The target was a DUF1327 domain-containing protein from Hyphomicrobiales.

Target sequence: MSEIKLTKVEMRPGGQLLYYVRVNTAAGKVELPIAIMEQGSDASNETKVLQSSLAIAEELEGSIRFHLEAKP

Starting nanobody, numbered sequentially rather than by an antibody scheme: QVQLQESGGGLVQAGGSLRLSCAASRSTVVIFSANWYRQPPGMQRELVATIDFRGRTDYADSVKGRFTISRDRARNTVYLQMNSLKPEDTGVYYCNADLFDFDTYLLQDYWGQGTQVTVSS

The predicted pose of the binder on its target:
Amino acid sequence: MSEIKLTKVEMRPGGQLLYYVRVNTAAGKVELPIAIMEQGSDASNETKVLQSSLAIAEELEGSIRFHLEAKP
Amino acid sequence: QVQLQESGGGLVQAGGSLRLSCAASRSTVVIFSANWYRQPPGMQRELVATIDFRGRTDYADSVKGRFTISRDRARNTVYLQMNSLKPEDTGVYYCNADLFDFDTYLLQDYWGQGTQVTVSS
């Protein structure tokens, strides 16, 4: 019953990992590409991916609000 | 390579003002959130001001009402406006920020090198 799926899709030089975060909602599907630095385990990597996803969601809200407030 | 660079420090008389700036070195990165820290002579580094991912701000009690942190999304720059400066505000000021690189999708925090602020009486 998870609405969030994390998939590791690339291992880059220097310990950088790329994930896709797929979120299924009643309104549709969202897919985010998120890169992190290796944390030492799959579990800690996925925690970091979710934390980064949350930060991006918060910034997205802020950017949209800023754009709405800046309209002429 | 991504770097944060502070600017705007210097020598100022008590009661004066300075505005510090913090900017990223690459156009592919966006500043998502930021903190200003300072390190007074012979003391530990301390948090001065924060601005979070949504633009909410918070301040150390010692600077509240005198300092203002802001983020200019259009210029991708964070500022610290410092008014009514006191000698005890003397120290090295550091920018610490979460940068998102939209070429690589990496979100990570970085530190600047610091800028000296000296307040003379």

All structures and outcomes described here were predicted by computation, and none was measured experimentally.

The first candidate, F32L/Y105F/L106F/V107 from L107, written F32L/Y105F/L106F/L107V, was predicted to improve binding. In CDR1, the binder's L32 retained the target's I56 and E59 and added A55. In CDR3, F105 added target L18, F106 preserved the contacts with Q16, A35, I36 and M37, and V107 joined residue 105 in hydrogen bonding to the A35 backbone. Better pairing with this target strand may have helped, although no substitution could be credited individually. This design became the current lead.

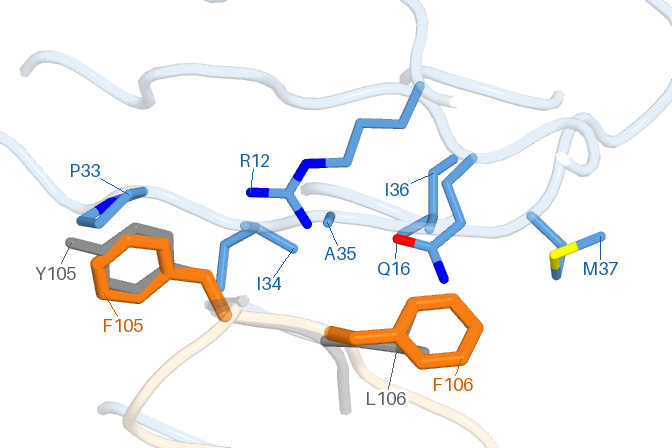
Y105F and L106F near target R12, Q16 and P33 to M37, with old side chains gray, new ones orange and target residues blue. Dashes in these pictures mark polar contacts in a single prediction; the text goes by what most predictions agree on, which may be fewer bonds.

With F53N in place, the binder outperformed the current lead in the prediction. This CDR2 residue gave up target L54, stayed against A55 and E58, and gained a hydrogen bond to E58, suggesting that a polar group suited this acidic part of the helix. F53N was carried forward.

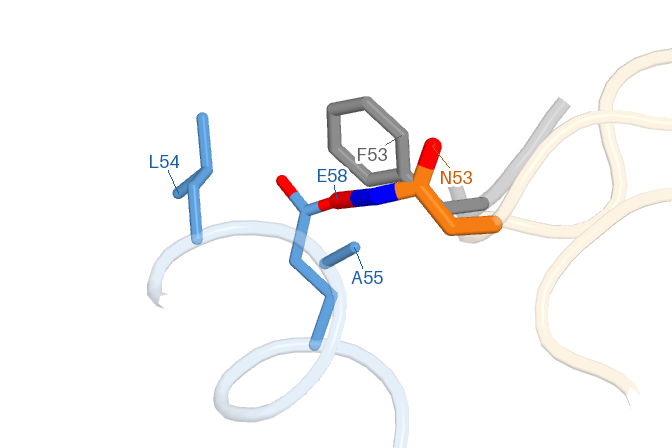
F53N beside target L54, A55 and E58.

N53Y/F106S in the binder was expected to lower affinity sharply, and no reliable complex emerged. The substitutions removed both the amide bonded to target E58 and the ring lying against the strand, so either could have been responsible.

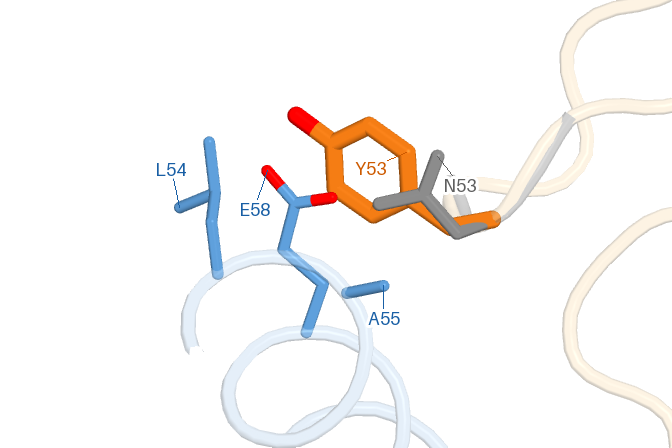
N53Y, overlaid on the earlier pose, with target L54, A55 and E58.

F100Y had essentially no effect on predicted binding and was not retained. The CDR3 ring still rested on target I56, and its new hydrogen bond to the P33 backbone may only have repaid the cost of taking a hydroxyl out of water.

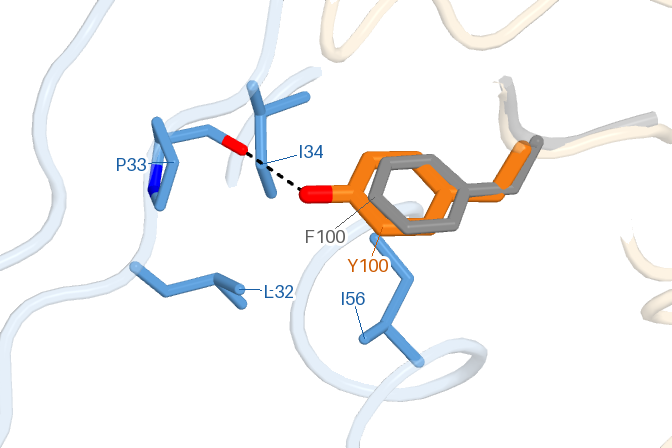
F100Y with target L32, P33, I34 and I56.

With T104H/F105L/F106S/V107M in place, the modelled binder fell far below the current lead and could not be placed with confidence. All four residues had touched the target, and losing both aromatic rings plausibly undermined CDR3 packing along the strand.

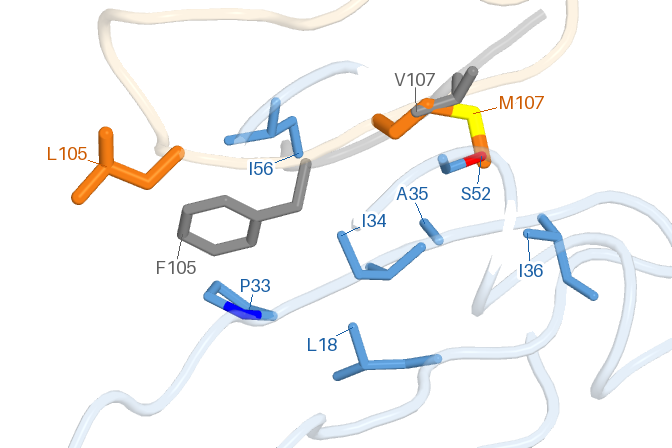
V107M and F105L with target L18, P33 to I36, S52 and I56.

F100A/T104Y/F105S/F106S in the binder was expected to reduce affinity greatly, and no dependable pose was found. Alanine and serine were probably too small to cover the nonpolar surface, including target I56, L18 and I36, that three phenylalanines had occupied.

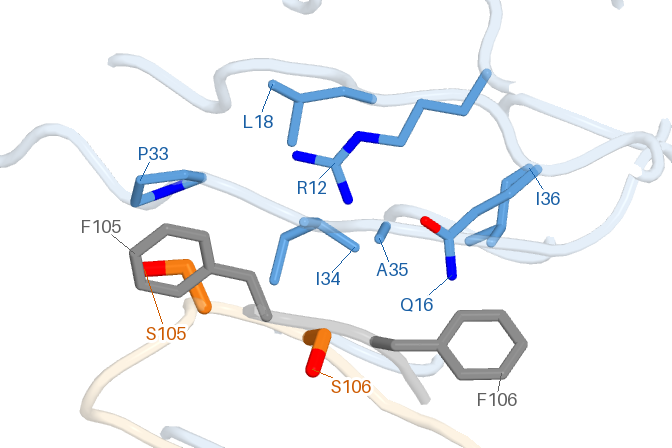
F105S and F106S with target R12, Q16, L18 and P33 to I36.

N53E/F100Y was predicted to strengthen binding and became the current lead. Y100 again bonded to the target's P33 backbone. E53 stayed against A55 and E58 but exchanged a hydrogen bond for a nearby like charge, while the binder's R71 lost its salt bridge to E59. Since F100Y alone had been neutral, the gain seemed to come from N53E or the pairing, although the contacts did not explain it.

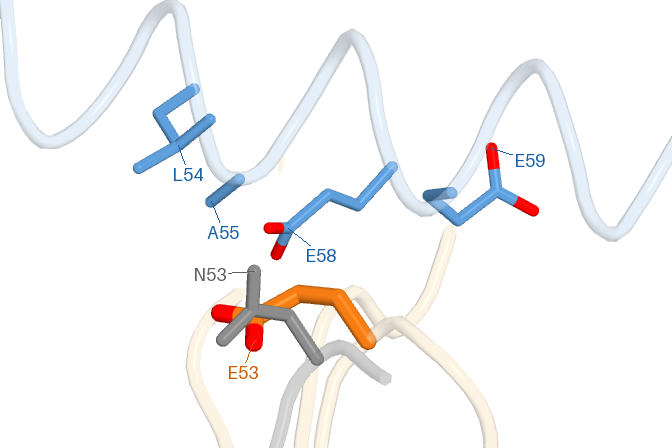
N53E beside target L54, A55, E58 and E59.

With L32A/E53D/T104V/F105L in place, the binder was predicted to underperform the current lead by a wide margin, and its position was unresolved. Shrinking binder residues 32 and 105 may have loosened packing on the helix and strand together.

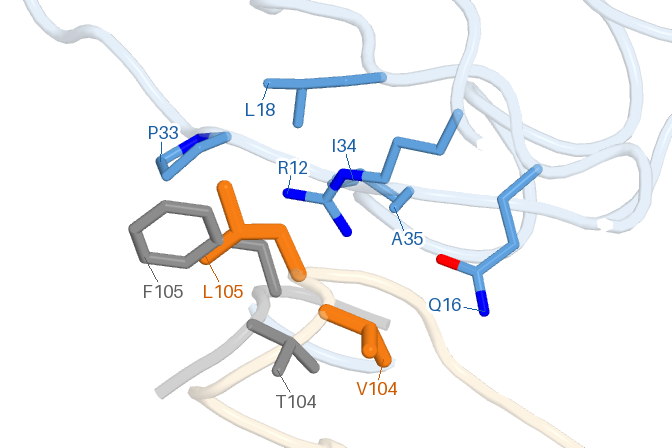
F105L and T104V, overlaid on the earlier pose, with target R12, Q16, L18 and P33 to A35.

L32Y in the binder was expected to lower affinity substantially. Tyrosine touched the same target residues as leucine, A55, I56 and E59, while the binder's framework R73 lost contact with F66. The bulkier, more polar ring may have fitted poorly against the helix, but the contacts hardly accounted for so large a loss.

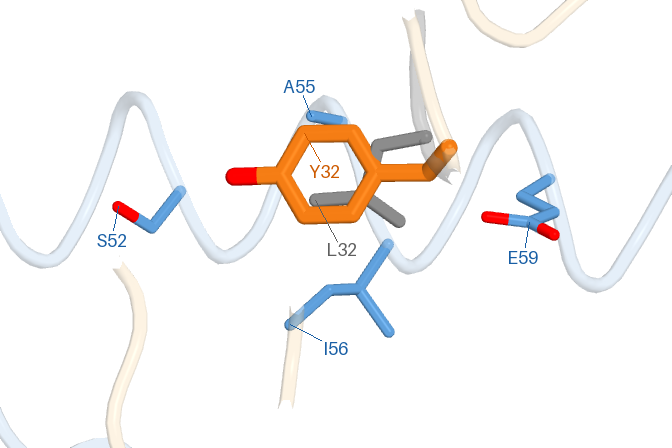
Binder L32Y with target S52, A55, I56 and E59.

E53D/R54K/Y100S/F105M greatly weakened predicted binding and yielded no credible pose. Two side chains facing target E58 were shortened with their charges preserved, and the rings against I56 and L18 were removed. The aromatic losses were a plausible but unisolated cause.

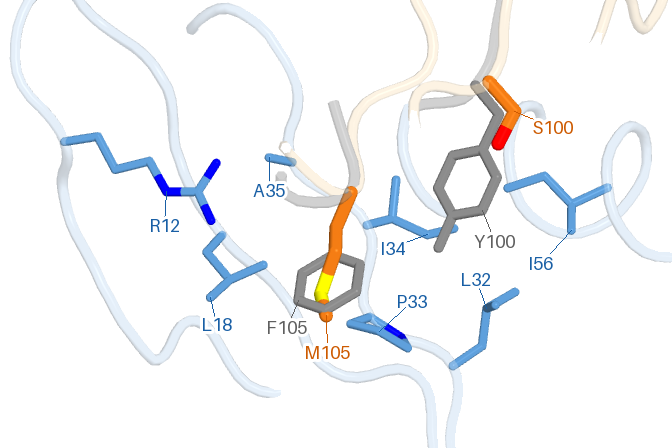
F105M and Y100S, overlaid on the earlier pose, with target R12, L18, L32 to A35 and I56.

With R54N/T104G in place, the binder fared far worse than the current lead in the model, and its placement was uncertain. Asparagine removed a positive charge beside target E58. Glycine could in principle keep the backbone bond to R12, but may have made CDR3 too flexible.

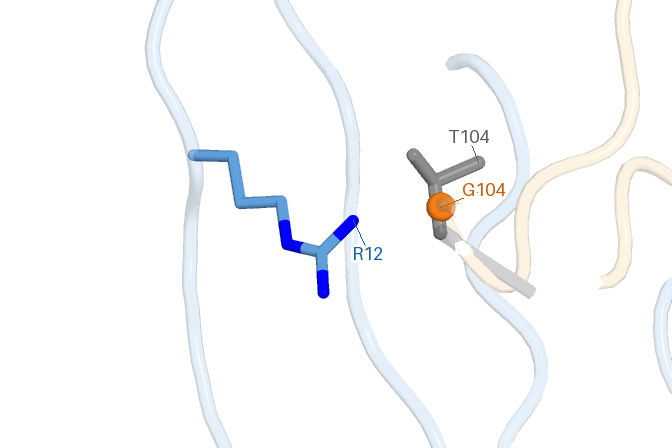
T104G near target R12.

Y100W/V107L in the binder was expected to lower affinity. W100 kept target I56 and reached the target's L32 but lost the P33 hydrogen bond. L107 retained its contacts and also met I56, while the binder's own L32 left A55. Two enlarged side chains may have crowded the space around I56.

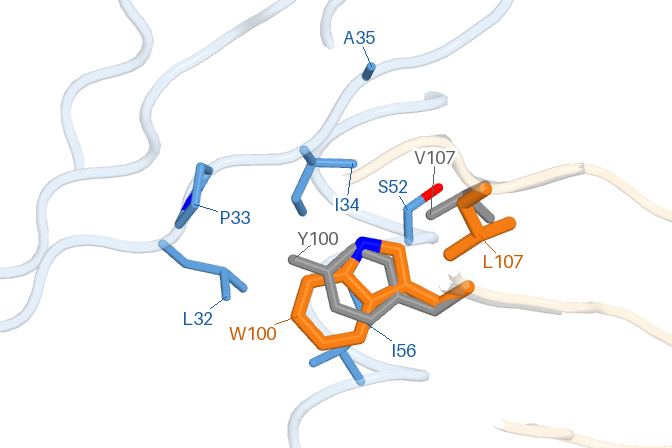
V107L and Y100W with target L32 to A35, S52 and I56.

I31Y/Y100F/F105N/F106L was predicted to weaken binding severely, leaving no trustworthy complex. The binder's I31 had only grazed target E59, and F100 and L106 had both appeared in earlier bound models. Suspicion therefore fell on the new bulk at 31 or the polar asparagine facing target L18 and P33.

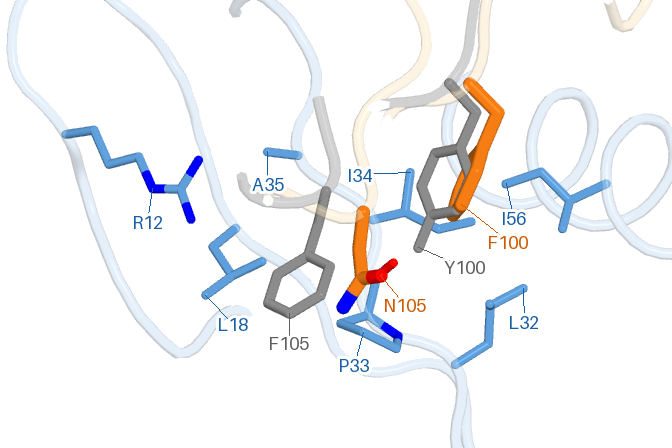
Y100F and F105N, overlaid on the earlier pose, with target R12, L18, L32 to A35 and I56.

With V30I/F106V in place, the binder was computed to fall well short of the current lead. I30 in CDR1 added target I56 to its E59 contact, but V106 kept only Q16, losing A35, I36 and M37. The pose shifted, and the binder's L32 left I56 and E59. A new salt bridge from binder D98 to target K48 evidently did not compensate.

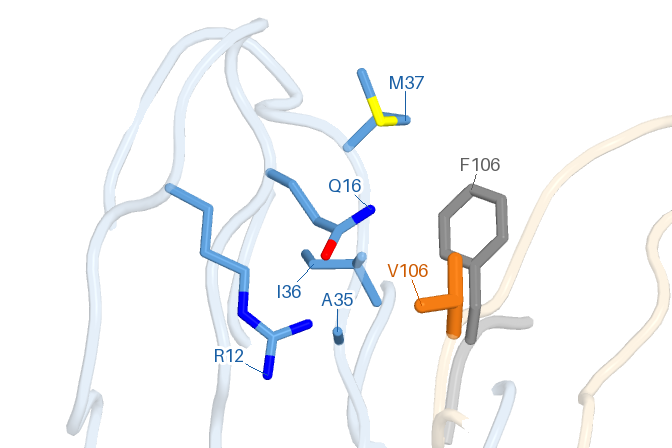
F106V with target R12, Q16 and A35 to M37.

L32I/V107T in the binder was expected to cut affinity markedly. T107 kept the A35 backbone bond and hydrogen bonded to target S52, but the pose moved. I32 touched S52 and A55, abandoning I56 and E59, and binder E53 slid toward Q51. Either the altered branching at 32 or the polarity at 107 may have disturbed the fit.

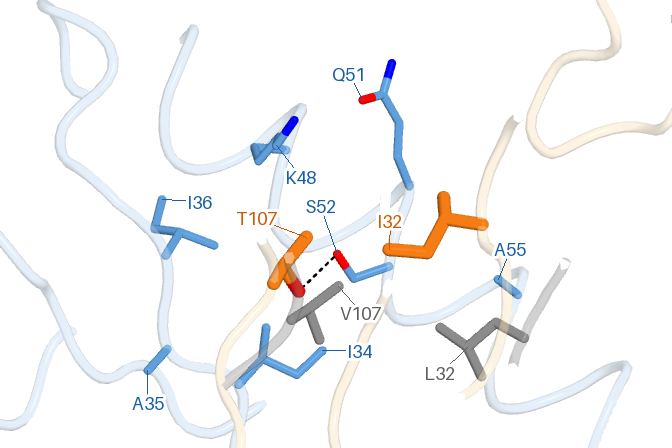
V107T and L32I with target I34 to I36, K48, Q51, S52 and A55.

V30H/F106V strongly impaired predicted binding. H30 hydrogen bonded to target E59, but V106 again reached only Q16, and the binder's L32 lost E59. The same loss with two different residues at 30 suggested that valine was too short at 106, although it was never tried alone.

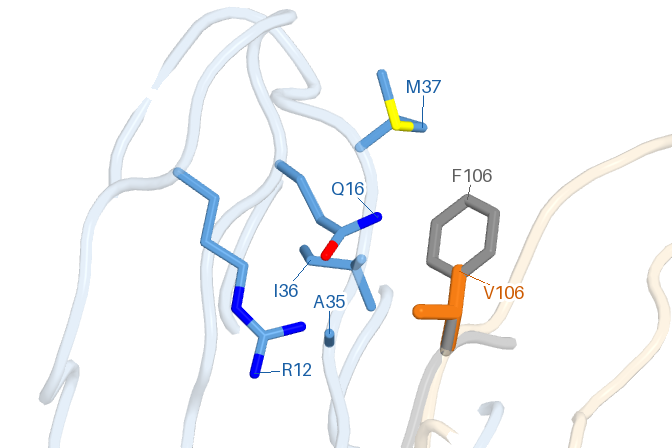
F106V alongside target R12, Q16, A35, I36 and M37.

The best design overall was the N53E/F100Y candidate, which differed from the start by F32L/F53E/F100Y/Y105F/L106F/L107V. It was predicted to bind far better than the starting nanobody, with moderate confidence in the interface.

Final sequence: QVQLQESGGGLVQAGGSLRLSCAASRSTVVILSANWYRQPPGMQRELVATIDERGRTDYADSVKGRFTISRDRARNTVYLQMNSLKPEDTGVYYCNADLYDFDTFFVQDYWGQGTQVTVSS

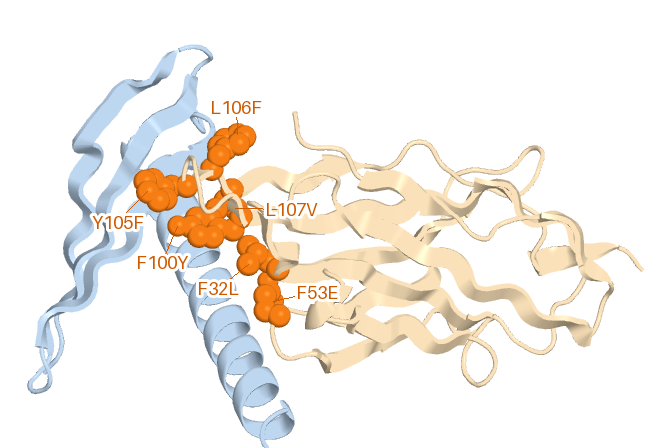
The final complex, with the target pale blue, the binder pale orange and side chains differing from the start as orange spheres.

The predictions favored a binder that gripped the target's strand and neighboring helix together. Along the strand, this meant backbone hydrogen bonds from binder residues 105 and 107 to A35, phenylalanines at 105 and 106 covering L18, P33, I36 and M37, and a compact valine at 107. Against the helix, they favored leucine at binder position 32, phenylalanine or tyrosine at 100 on I56, and asparagine or, with Y100, glutamate at 53. The binder's R54 lay against E58, its T104 backbone bonded to R12, and its R73 formed a salt bridge with E59, although none was varied alone.

The models disfavored tyrosine at binder position 32 and, on the evidence of combined substitutions, small or polar residues at 105 and 106 and joint enlargement of 100 and 107. Added hydrogen bonds or salt bridges did not rescue candidates that had lost nonpolar packing.